Redesigning a minibinder for a type III needle complex assembly protein

The target was a type III needle complex assembly protein from Enterobacterales, and the sequence used may represent just one domain of it.

Target sequence: MSLLNNIVVLLNRCEMHQRRCDIAVFQIKQKEQKLDKKLEEIELKRKHLKTLLYLQKPEGKMNKTGLYAIQRRLAIVRRQLTELNLKEVPIQEKKMEYQKEKEKVMQERQYWLRKSDKYHHWQKVQKKLRRMAQLKQEETEMEEIITCKKK

The site was mostly helical. It brought a stretch near the target's N-terminus together with a longer stretch toward its C-terminus, and it mixed leucines and aromatic rings with positively charged lysines and arginines. The binder was a miniprotein of 77 residues.

Starting design: DDQERFFRILIRRDDDDDDDDDGEEAIYRMRQLLDKISAAFNRLKKLDDDDDDEQEKIEDKIDDLLEELYEILKEAQ

This is the structural model for those sequences.
């Protein structure tokens, strides 16, 4: 098997590894999108609860019973906001894990891309050397013809 | 196969004698490198897809052998 054919084997392996990395990045992006959707739902709920806090402000004449009712409703809304914040923490942590995993896969892809560039360079060197050898051989054959002619 | 032949053509000197020891040493080194490269590719082909670590070791060896080969080819210029 020739050296050029062997370099093609290495290039095909680089391409295979790059495709594996591309598939992995795509799968990670899909998982990130699912988490982003959950974070959007949490933010919409947070905005709604903050609106409810604003609407609980005292209106007009208030006795102790009315003030206690407002305070109770505010405590419920604040507890629900705290629960949303607690739900968000593990989602943000998982998203950071996916971002780190994605960066690692992209670094692996860059490794294989640099190897592919190196192998392409060696193919060019190989083709240049073949061309130079052909030209030198043709030069030698022409010199033999000229020498025979002088006789 | 064709690599040794092309290398011999490129290092041939027109007006010096052909028994240059530097030229024959370079050809000998090239033959040894080509044999090692061929053996390494044969090992790589025989490995299972599950042997990622051994495949990487052989690929690194092939990379080193190829770099050495092309340094010999550069020096012949």
């Amino acid at each position: 098997m020739s050296l050029l054919n062997n370099i093609v084997v290495l290039l095909n392996r680089c391409e295979m590894h790059q495709r594996r990395c591309d598939i992995a990045v795509f799968q990670i992006k899909q998982k990130e999108q699912k988490l982003d959707k959950k974070l959007e739902e949490i933010e919409l709920k947070r905005k709604h609860l903050k609106t409810l806090l604003y609407l609980q402000k005292p209106e007009g004449k208030m006795n102790k019973t009315g003030l206690y009712a407002i305070q109770r409703r505010l405590a419920i809304v604040r507890r629900q906001l705290t629960e949303l914040n607690l739900k968000e923490v593990p989602i943000q942590e998982k998203k950071m894990e996916y971002q780190k995993e994605k960066e690692k896969v992209m670094q692996e892809r860059q490794y294989w891309l640099r190897k592919s560039d190196k192998y392409h360079h060696w193919q060019k060197v190989q083709k240049k050397l073949r061309r130079m050898a052909q030209l030198k051989q043709e030069e030698t054959e022409m010199e033999e013809i000229i020498t025979c002619k002088k006789k | 196969d064709d690599q040794e032949r092309f290398f011999r053509i490129l290092i041939r000197r027109d007006d010096d004698d052909d028994d240059d020891d530097d030229g024959e040493e370079a050809i000998y080194r090239m033959r040894q490198l080509l044999d090692k490269i061929s053996a390494a590719f044969n090992r790589l082909k025989k490995l299972d897809d599950d042997d990622d670590d051994e495949q990487e070791k052989i690929e690194d060896k092939i990379d080193d052998l190829l770099e050495e080969l092309y340094e010999i080819l550069k020096e012949a210029q």

At the start, the binder's first helix laid Phe6, Ile9 and Leu10 around target Ala133. Its second helix set Phe41 against target Asn6, Val9 and Leu10. Its third rested Leu66 and Tyr70 on target Trp122, while Glu59 and Asp63 formed salt bridges with the basic patch of target Arg13, Lys115 and Lys118.

At each step, a script made one or two swaps in the best design so far, and the result was compared with that design. All structures and outcomes were computed, and none was confirmed by experiment. Residues below belong to the binder unless marked as the target's.

In the first step, phenylalanine in place of Ile11 was worth a look, because it impaired predicted binding. The isoleucine, on the first helix, had only grazed target Lys136, and the ring found no lasting partner. Ile9 also slipped off that lysine, and Gln3 lost its hydrogen bond to target Gln126, so the added bulk may have unsettled the helix. The swap was dropped.

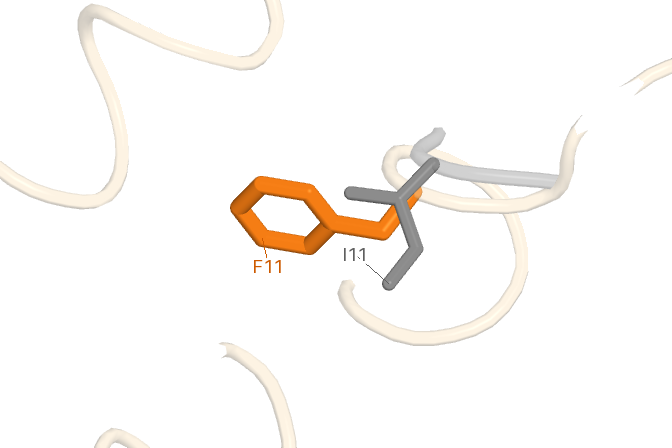
Phenylalanine in place of Ile11, with the old side chain gray and the new one orange; target residues, blue in the close-ups, are too distant to appear here. The close-ups each come from a single predicted structure, whose polar contacts are dashed; the text counts only contacts that most of the models share.

With asparagine in place of Asp14, the binder was predicted to hold the target about as before. This loop aspartate had sat near the like charge of target Glu143, whereas the neutral amide merely brushed target Thr140 and Glu143. Repulsion in a loop may have cost little to begin with, and Asp14 stayed.

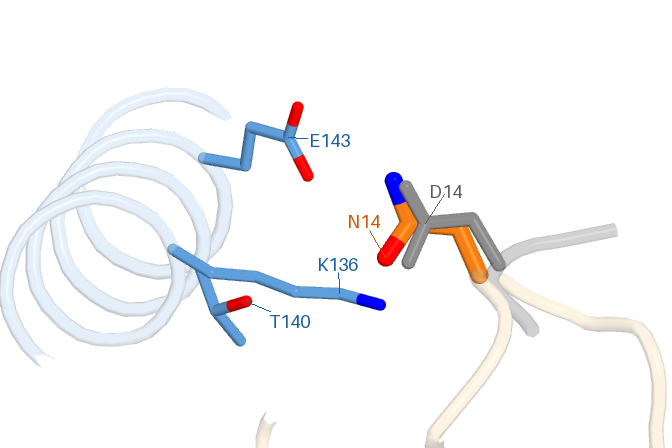
Asparagine in place of Asp14, with target Lys136, Thr140 and Glu143.

Predicted affinity with phenylalanine in place of Ile9 and tyrosine in place of Phe41 stood far below that of the starting design. Ile9 had rested on target Ala133 and Lys136, and Phe41 on the target's N-terminal helix. With both enlarged, the binder could not be placed reliably, so there were no new contacts to read and neither swap could be blamed alone. Both were discarded.

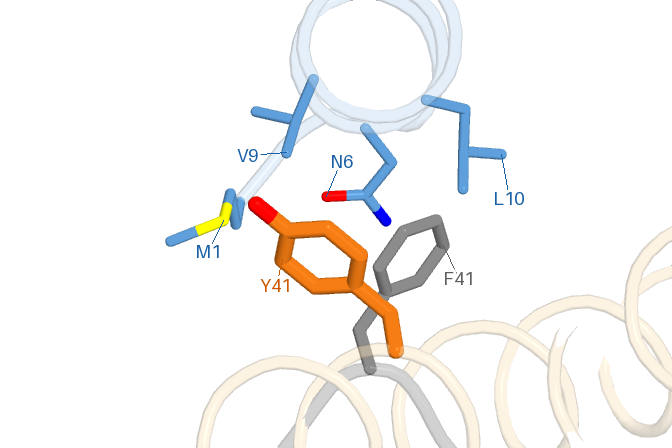
Tyrosine in place of Phe41, with target Met1, Asn6, Val9 and Leu10.

Tryptophan in place of Phe41, together with lysine in place of Tyr70, deserved a look, because the pair severely impaired modelled binding. No dependable arrangement of the complex emerged. The double ring may have crowded the surface around target Val9, or the lysine may have been a poor substitute for a ring lying on target Trp122 and Val125. Neither was kept.

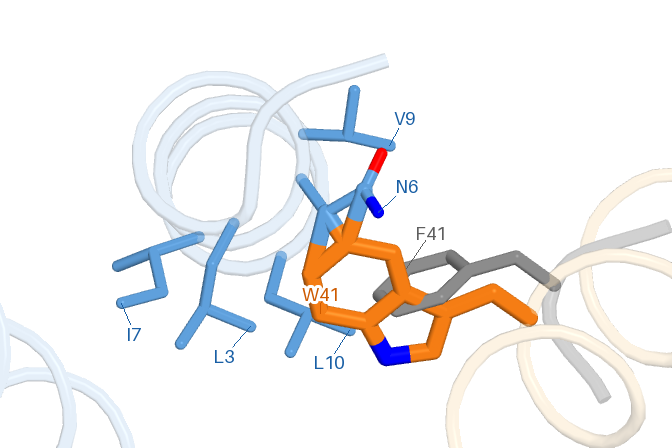
Tryptophan in place of Phe41, with target Leu3, Asn6, Ile7, Val9 and Leu10.

Once tyrosine stood in place of Gln55, the binder was expected to bind much as before. This third-helix position gave up a hydrogen bond to target Arg13 and leaned against that arginine instead. Among other adjustments, Asp52 gained a salt bridge to the same arginine while Glu59 lost its own. Gains and losses apparently cancelled, and the starting design remained the best design so far.

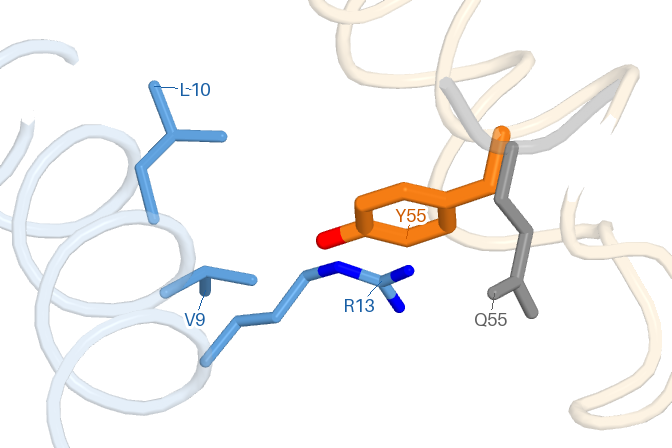
Tyrosine in place of Gln55, with target Val9, Leu10 and Arg13.

Computed affinity with methionine in place of Ile9 fell below that of the best design so far. The methionine still touched target Ala133 but exchanged target Lys136 for Gln137. Farther off, Leu73 left target Leu129, although Asp60 gained a salt bridge to target Lys115. The compact, branched isoleucine may have seated the first helix better, and it was retained.

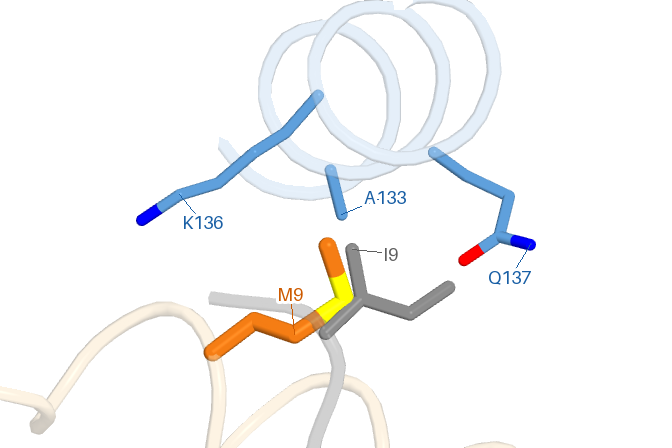
Methionine in place of Ile9, with target Ala133, Lys136 and Gln137.

Leucine in place of Ile9 merited attention, because it weakened predicted binding. Leucine has the same atoms as isoleucine but branches one carbon farther out, and it only skimmed target Ala133, Lys136 and Gln137. The Asp60 salt bridge appeared again, but Gln3 lost its hold on target Leu3 and Gln126, and binder Leu10 left target Met132. Shape, beyond hydrophobicity alone, seemed to matter here, and Ile9 stayed.

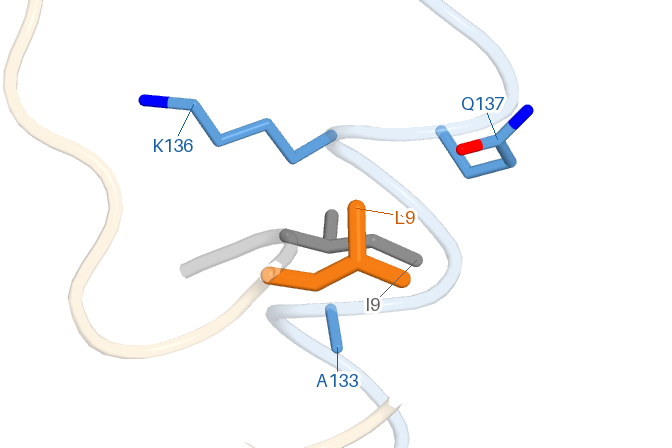
Leucine in place of Ile9, with target Ala133, Lys136 and Gln137.

With glutamine in place of Arg12 and tyrosine in place of Phe41, the binder was predicted to bind far more loosely. Arg12, in a loop, had made a backbone hydrogen bond with target Lys136, but the new complex was too uncertain to interpret. Tyrosine at position 41 had now figured in two large losses, suggesting that its hydroxyl was hard to accommodate near target Val9 and Leu10, though it was never tried alone. The pair was rejected.

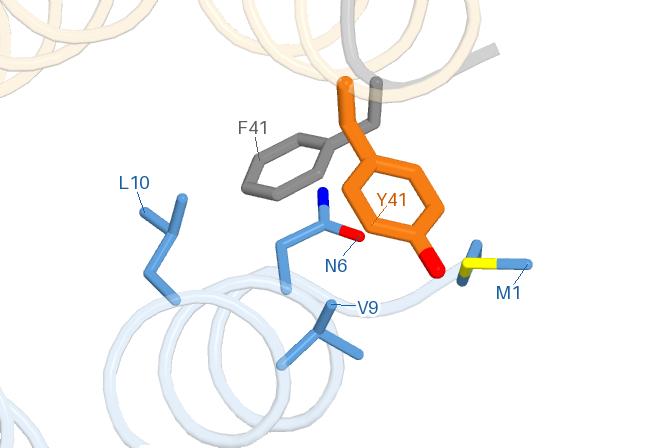
Tyrosine in place of Phe41, shown with target Met1, Asn6, Val9 and Leu10.

Modelled affinity with methionine in place of Phe41 stood above that of the best design so far. The methionine covered target Asn6, Val9 and Leu10 just as the ring had, while Leu34 newly reached target Leu3 and Leu66 reached target Tyr119. A slim, flexible side chain can mould itself to a surface, which may have let the neighbouring parts of the binder settle closer. Met41 was carried forward.

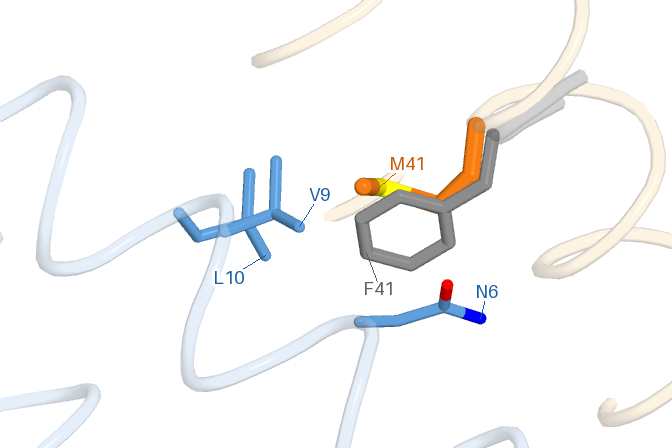
Methionine in place of Phe41, with target Asn6, Val9 and Leu10.

In the next step, leucine in place of Ser38 and glutamate in place of Gln55 were worth examining, because together they impaired predicted binding. Both old residues had made only glancing contact in the best design so far. Leu38, on the second helix, now met target Leu3, and Glu55 formed a salt bridge with target Lys115. However, the binder shifted, taking Gln3 off its partners and binder Leu10 off target Leu129. The local gains seemed to come at the first helix's expense, and both swaps were dropped.

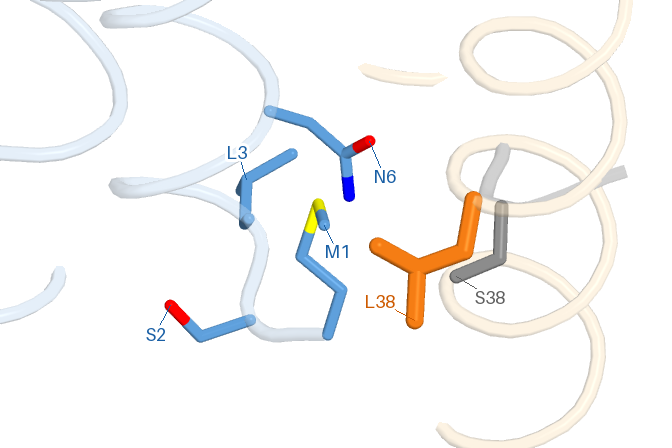
Leucine in place of Ser38, with the old binder laid onto the new pose beside target Met1, Ser2, Leu3 and Asn6.

Once phenylalanine stood in place of Glu59, the binder was predicted to grip the target more tightly. The glutamate had formed salt bridges with target Arg13 and Lys115 and touched target Trp112. The ring gave up those bridges and nestled among target Leu10, Arg13, Trp112 and Tyr119, while Gln55 gained a hydrogen bond to target His17. Despite the charges around it, this patch appeared to be a hydrophobic pocket suited to a ring of that size. Phe59 joined Met41 in the best design so far.

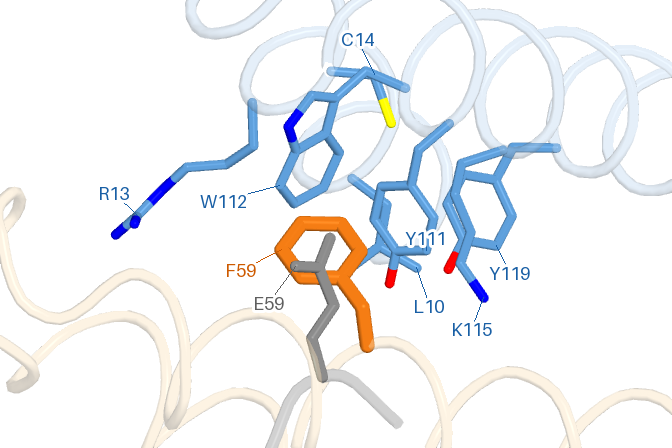
Phenylalanine in place of Glu59, with target residues including Leu10, Arg13, Trp112, Lys115 and Tyr119.

Isoleucine in place of Phe6, along with serine in place of Arg12, deserved a look, because the pair hardly moved computed binding. The isoleucine lay on target Arg130 and Ala133 as the ring had, and the serine preserved the backbone hydrogen bond with target Lys136, which needs no particular side chain. A new salt bridge from Asp2 to target Arg130 brought no clear net benefit, and neither swap was taken up.

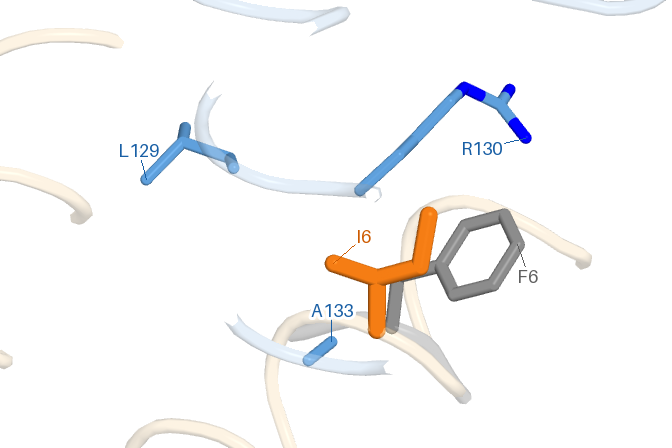
Isoleucine in place of Phe6, with target Leu129, Arg130 and Ala133.

Predicted affinity with lysine in place of Phe59 stood far below that of the best design so far. The binder no longer had a trustworthy position on the target. A likely reason was that lysine both removed the ring from the pocket and brought a positive charge close to target Arg13 and Lys115, where the original glutamate had at least been complementary. Phe59 stayed.

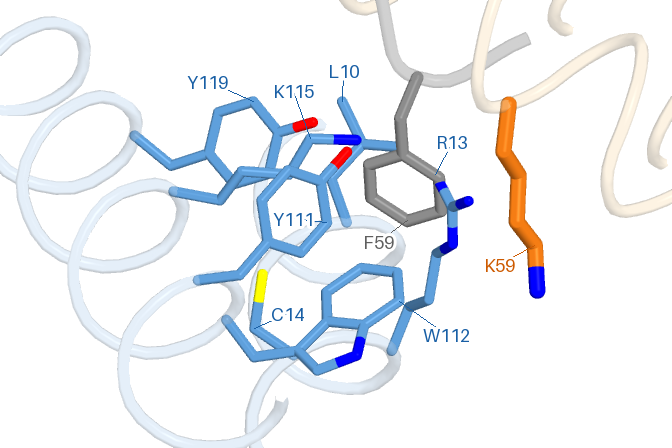
Lysine in place of Phe59, with target residues including Leu10, Arg13, Trp112, Lys115 and Tyr119.

With lysine in place of Arg5, the binder was expected to bind about as before. Neither side chain kept up any contact with the target from this first-helix position, and the charge was unchanged. The swap was not kept.

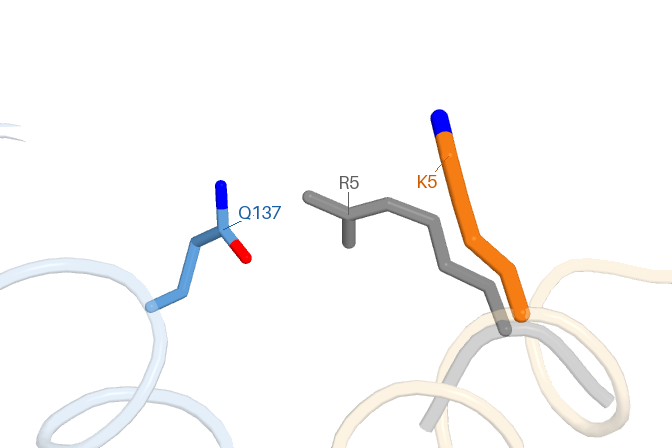
Lysine in place of Arg5, with target Gln137.

Glycine in place of Arg12 and methionine in place of Leu73 merited attention, because they left modelled binding roughly unchanged. The glycine lost the backbone hydrogen bond and only grazed target Lys136, while the methionine, late in the third helix, took over the leucine's contact with target Leu129. Tyr70 also let go of target Gln126 and Leu129. These interactions seemed to have some slack, but the best design so far remained as it was.

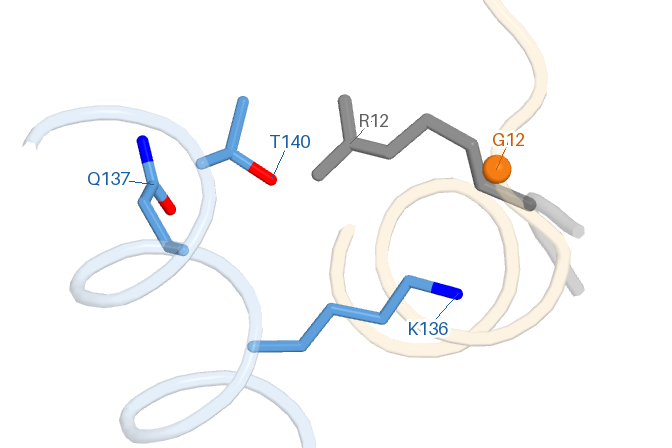
Glycine in place of Arg12, with target Lys136, Gln137 and Thr140.

Computed affinity with asparagine in place of Arg5 stood about level with that of the best design so far. The asparagine engaged the target no more than the arginine had, so even the positive charge appeared dispensable here. Arg5 was left in place.

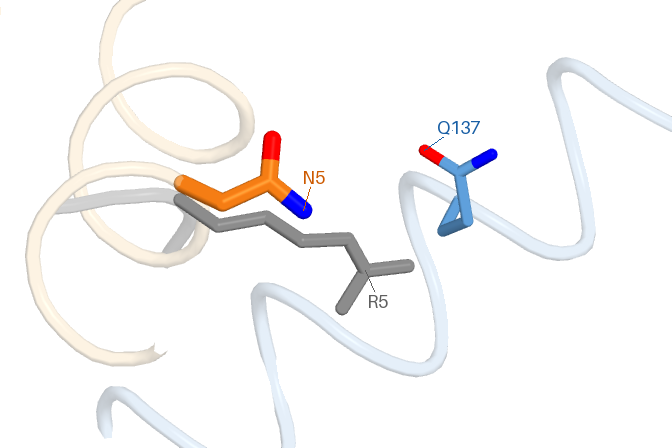
Asparagine in place of Arg5, with target Gln137.

Once tryptophan stood in place of Phe59, the binder was predicted to bind more loosely. The larger ring kept all of the phenylalanine's partners and added target Cys14 and Lys115. On the first helix, however, Gln3 rearranged and lost its hydrogen bond to target Gln126, and binder Leu10 left target Met132. Tryptophan may have overfilled the pocket, touching more locally while disturbing the fit elsewhere. Phenylalanine was retained.

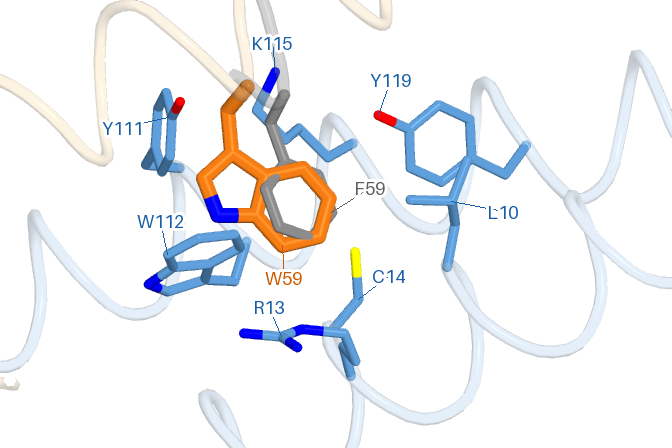
Tryptophan in place of Phe59, with target residues including Leu10, Arg13, Cys14, Trp112, Lys115 and Tyr119.

Asparagine in place of Lys45, combined with tryptophan in place of Ile62, was worth examining, because the pair impaired predicted binding. Position 45, on the second helix, only brushed target Arg13 before and after. Ile62, on the third, had rested on target Leu10, and the tryptophan spread onto target Leu3 and Asn6 as well, while Leu34 lost touch with target Leu3. The ring may have competed for space already in use, though its effect was not isolated. Both swaps were set aside.

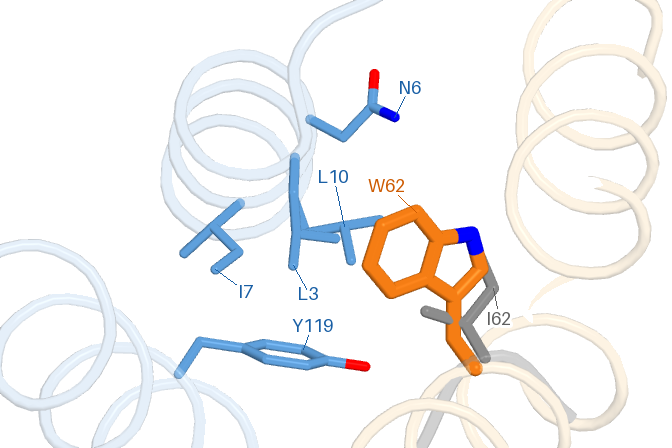
Tryptophan in place of Ile62, with target Leu3, Asn6, Ile7, Leu10 and Tyr119.

Modelled affinity with phenylalanine in place of Asp52 and asparagine in place of Gln55 stood above that of the best design so far. Asp52, early in the third helix, had scarcely reached target His17, whereas the ring lay against target Glu108, Tyr111 and Trp112. Position 55 traded its hydrogen bond to target His17 for contact with target Trp112. Elsewhere, Phe6, Leu44 and Asp49 gained contacts while Gln3 and Ile9 lost some. Fuller coverage of the target's aromatic patch plausibly explained the gain, but the credit belonged to the pair, and both were kept.

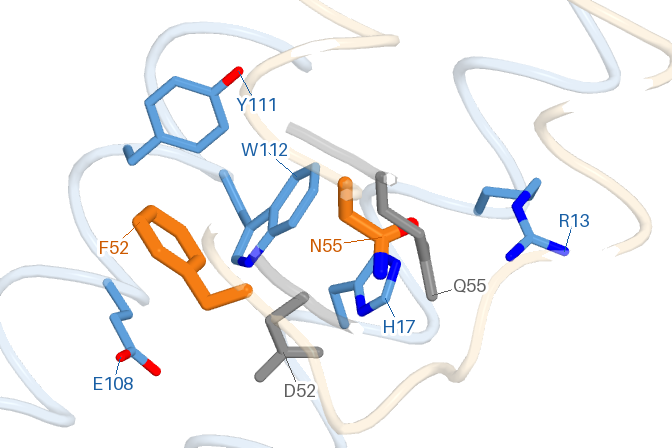
Phenylalanine in place of Asp52 and asparagine in place of Gln55, with target Arg13, His17, Glu108, Tyr111 and Trp112.

The best design overall therefore carried Met41, Phe52, Asn55 and Phe59. Its predicted binding was far better than that of the starting design, and its interface was modelled with confidence.

Final design: DDQERFFRILIRRDDDDDDDDDGEEAIYRMRQLLDKISAAMNRLKKLDDDDFDENEKIFDKIDDLLEELYEILKEAQ

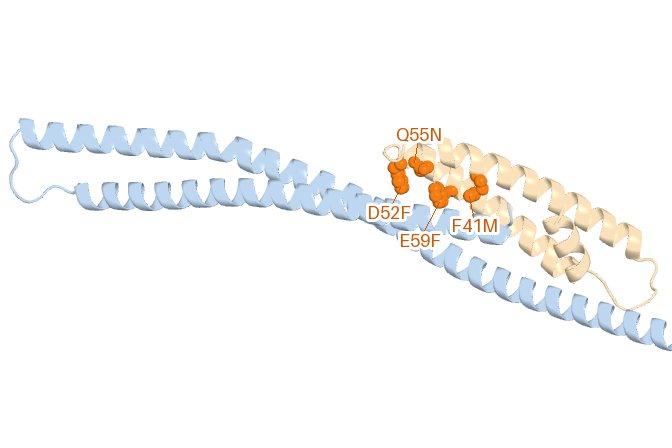
The whole final complex, with the target pale blue, the binder pale orange and the side chains that differ from the start as orange spheres.

Taken together, the predictions favored well-sized hydrophobic side chains against the target's N-terminal helix and the aromatic patch beside it. That meant a flexible methionine at position 41, and a phenylalanine at 59 among target Leu10, Trp112 and Tyr119, even at the price of salt bridges. They also favored phenylalanine at 52 paired with asparagine at 55 over target Trp112, and isoleucine rather than leucine or methionine at 9, against target Ala133. In the final model, binder Phe6, Leu10, Leu66, Tyr70 and Leu73 extended the nonpolar surface, while Asp49, Asp50, Asp60 and Asp63 met the target's arginines and lysines, although most of these positions were never varied.

The predictions were largely indifferent to the swaps tried at positions 5 and 14, and tolerated serine or glycine at 12. They disfavored a positive charge or an oversized ring at 59, phenylalanine at 11, and every pair of swaps that put a larger aromatic at 41 or more bulk at 38 or 62. Above all, they favored side chains that filled their own patch without crowding the rest of the binder out of position.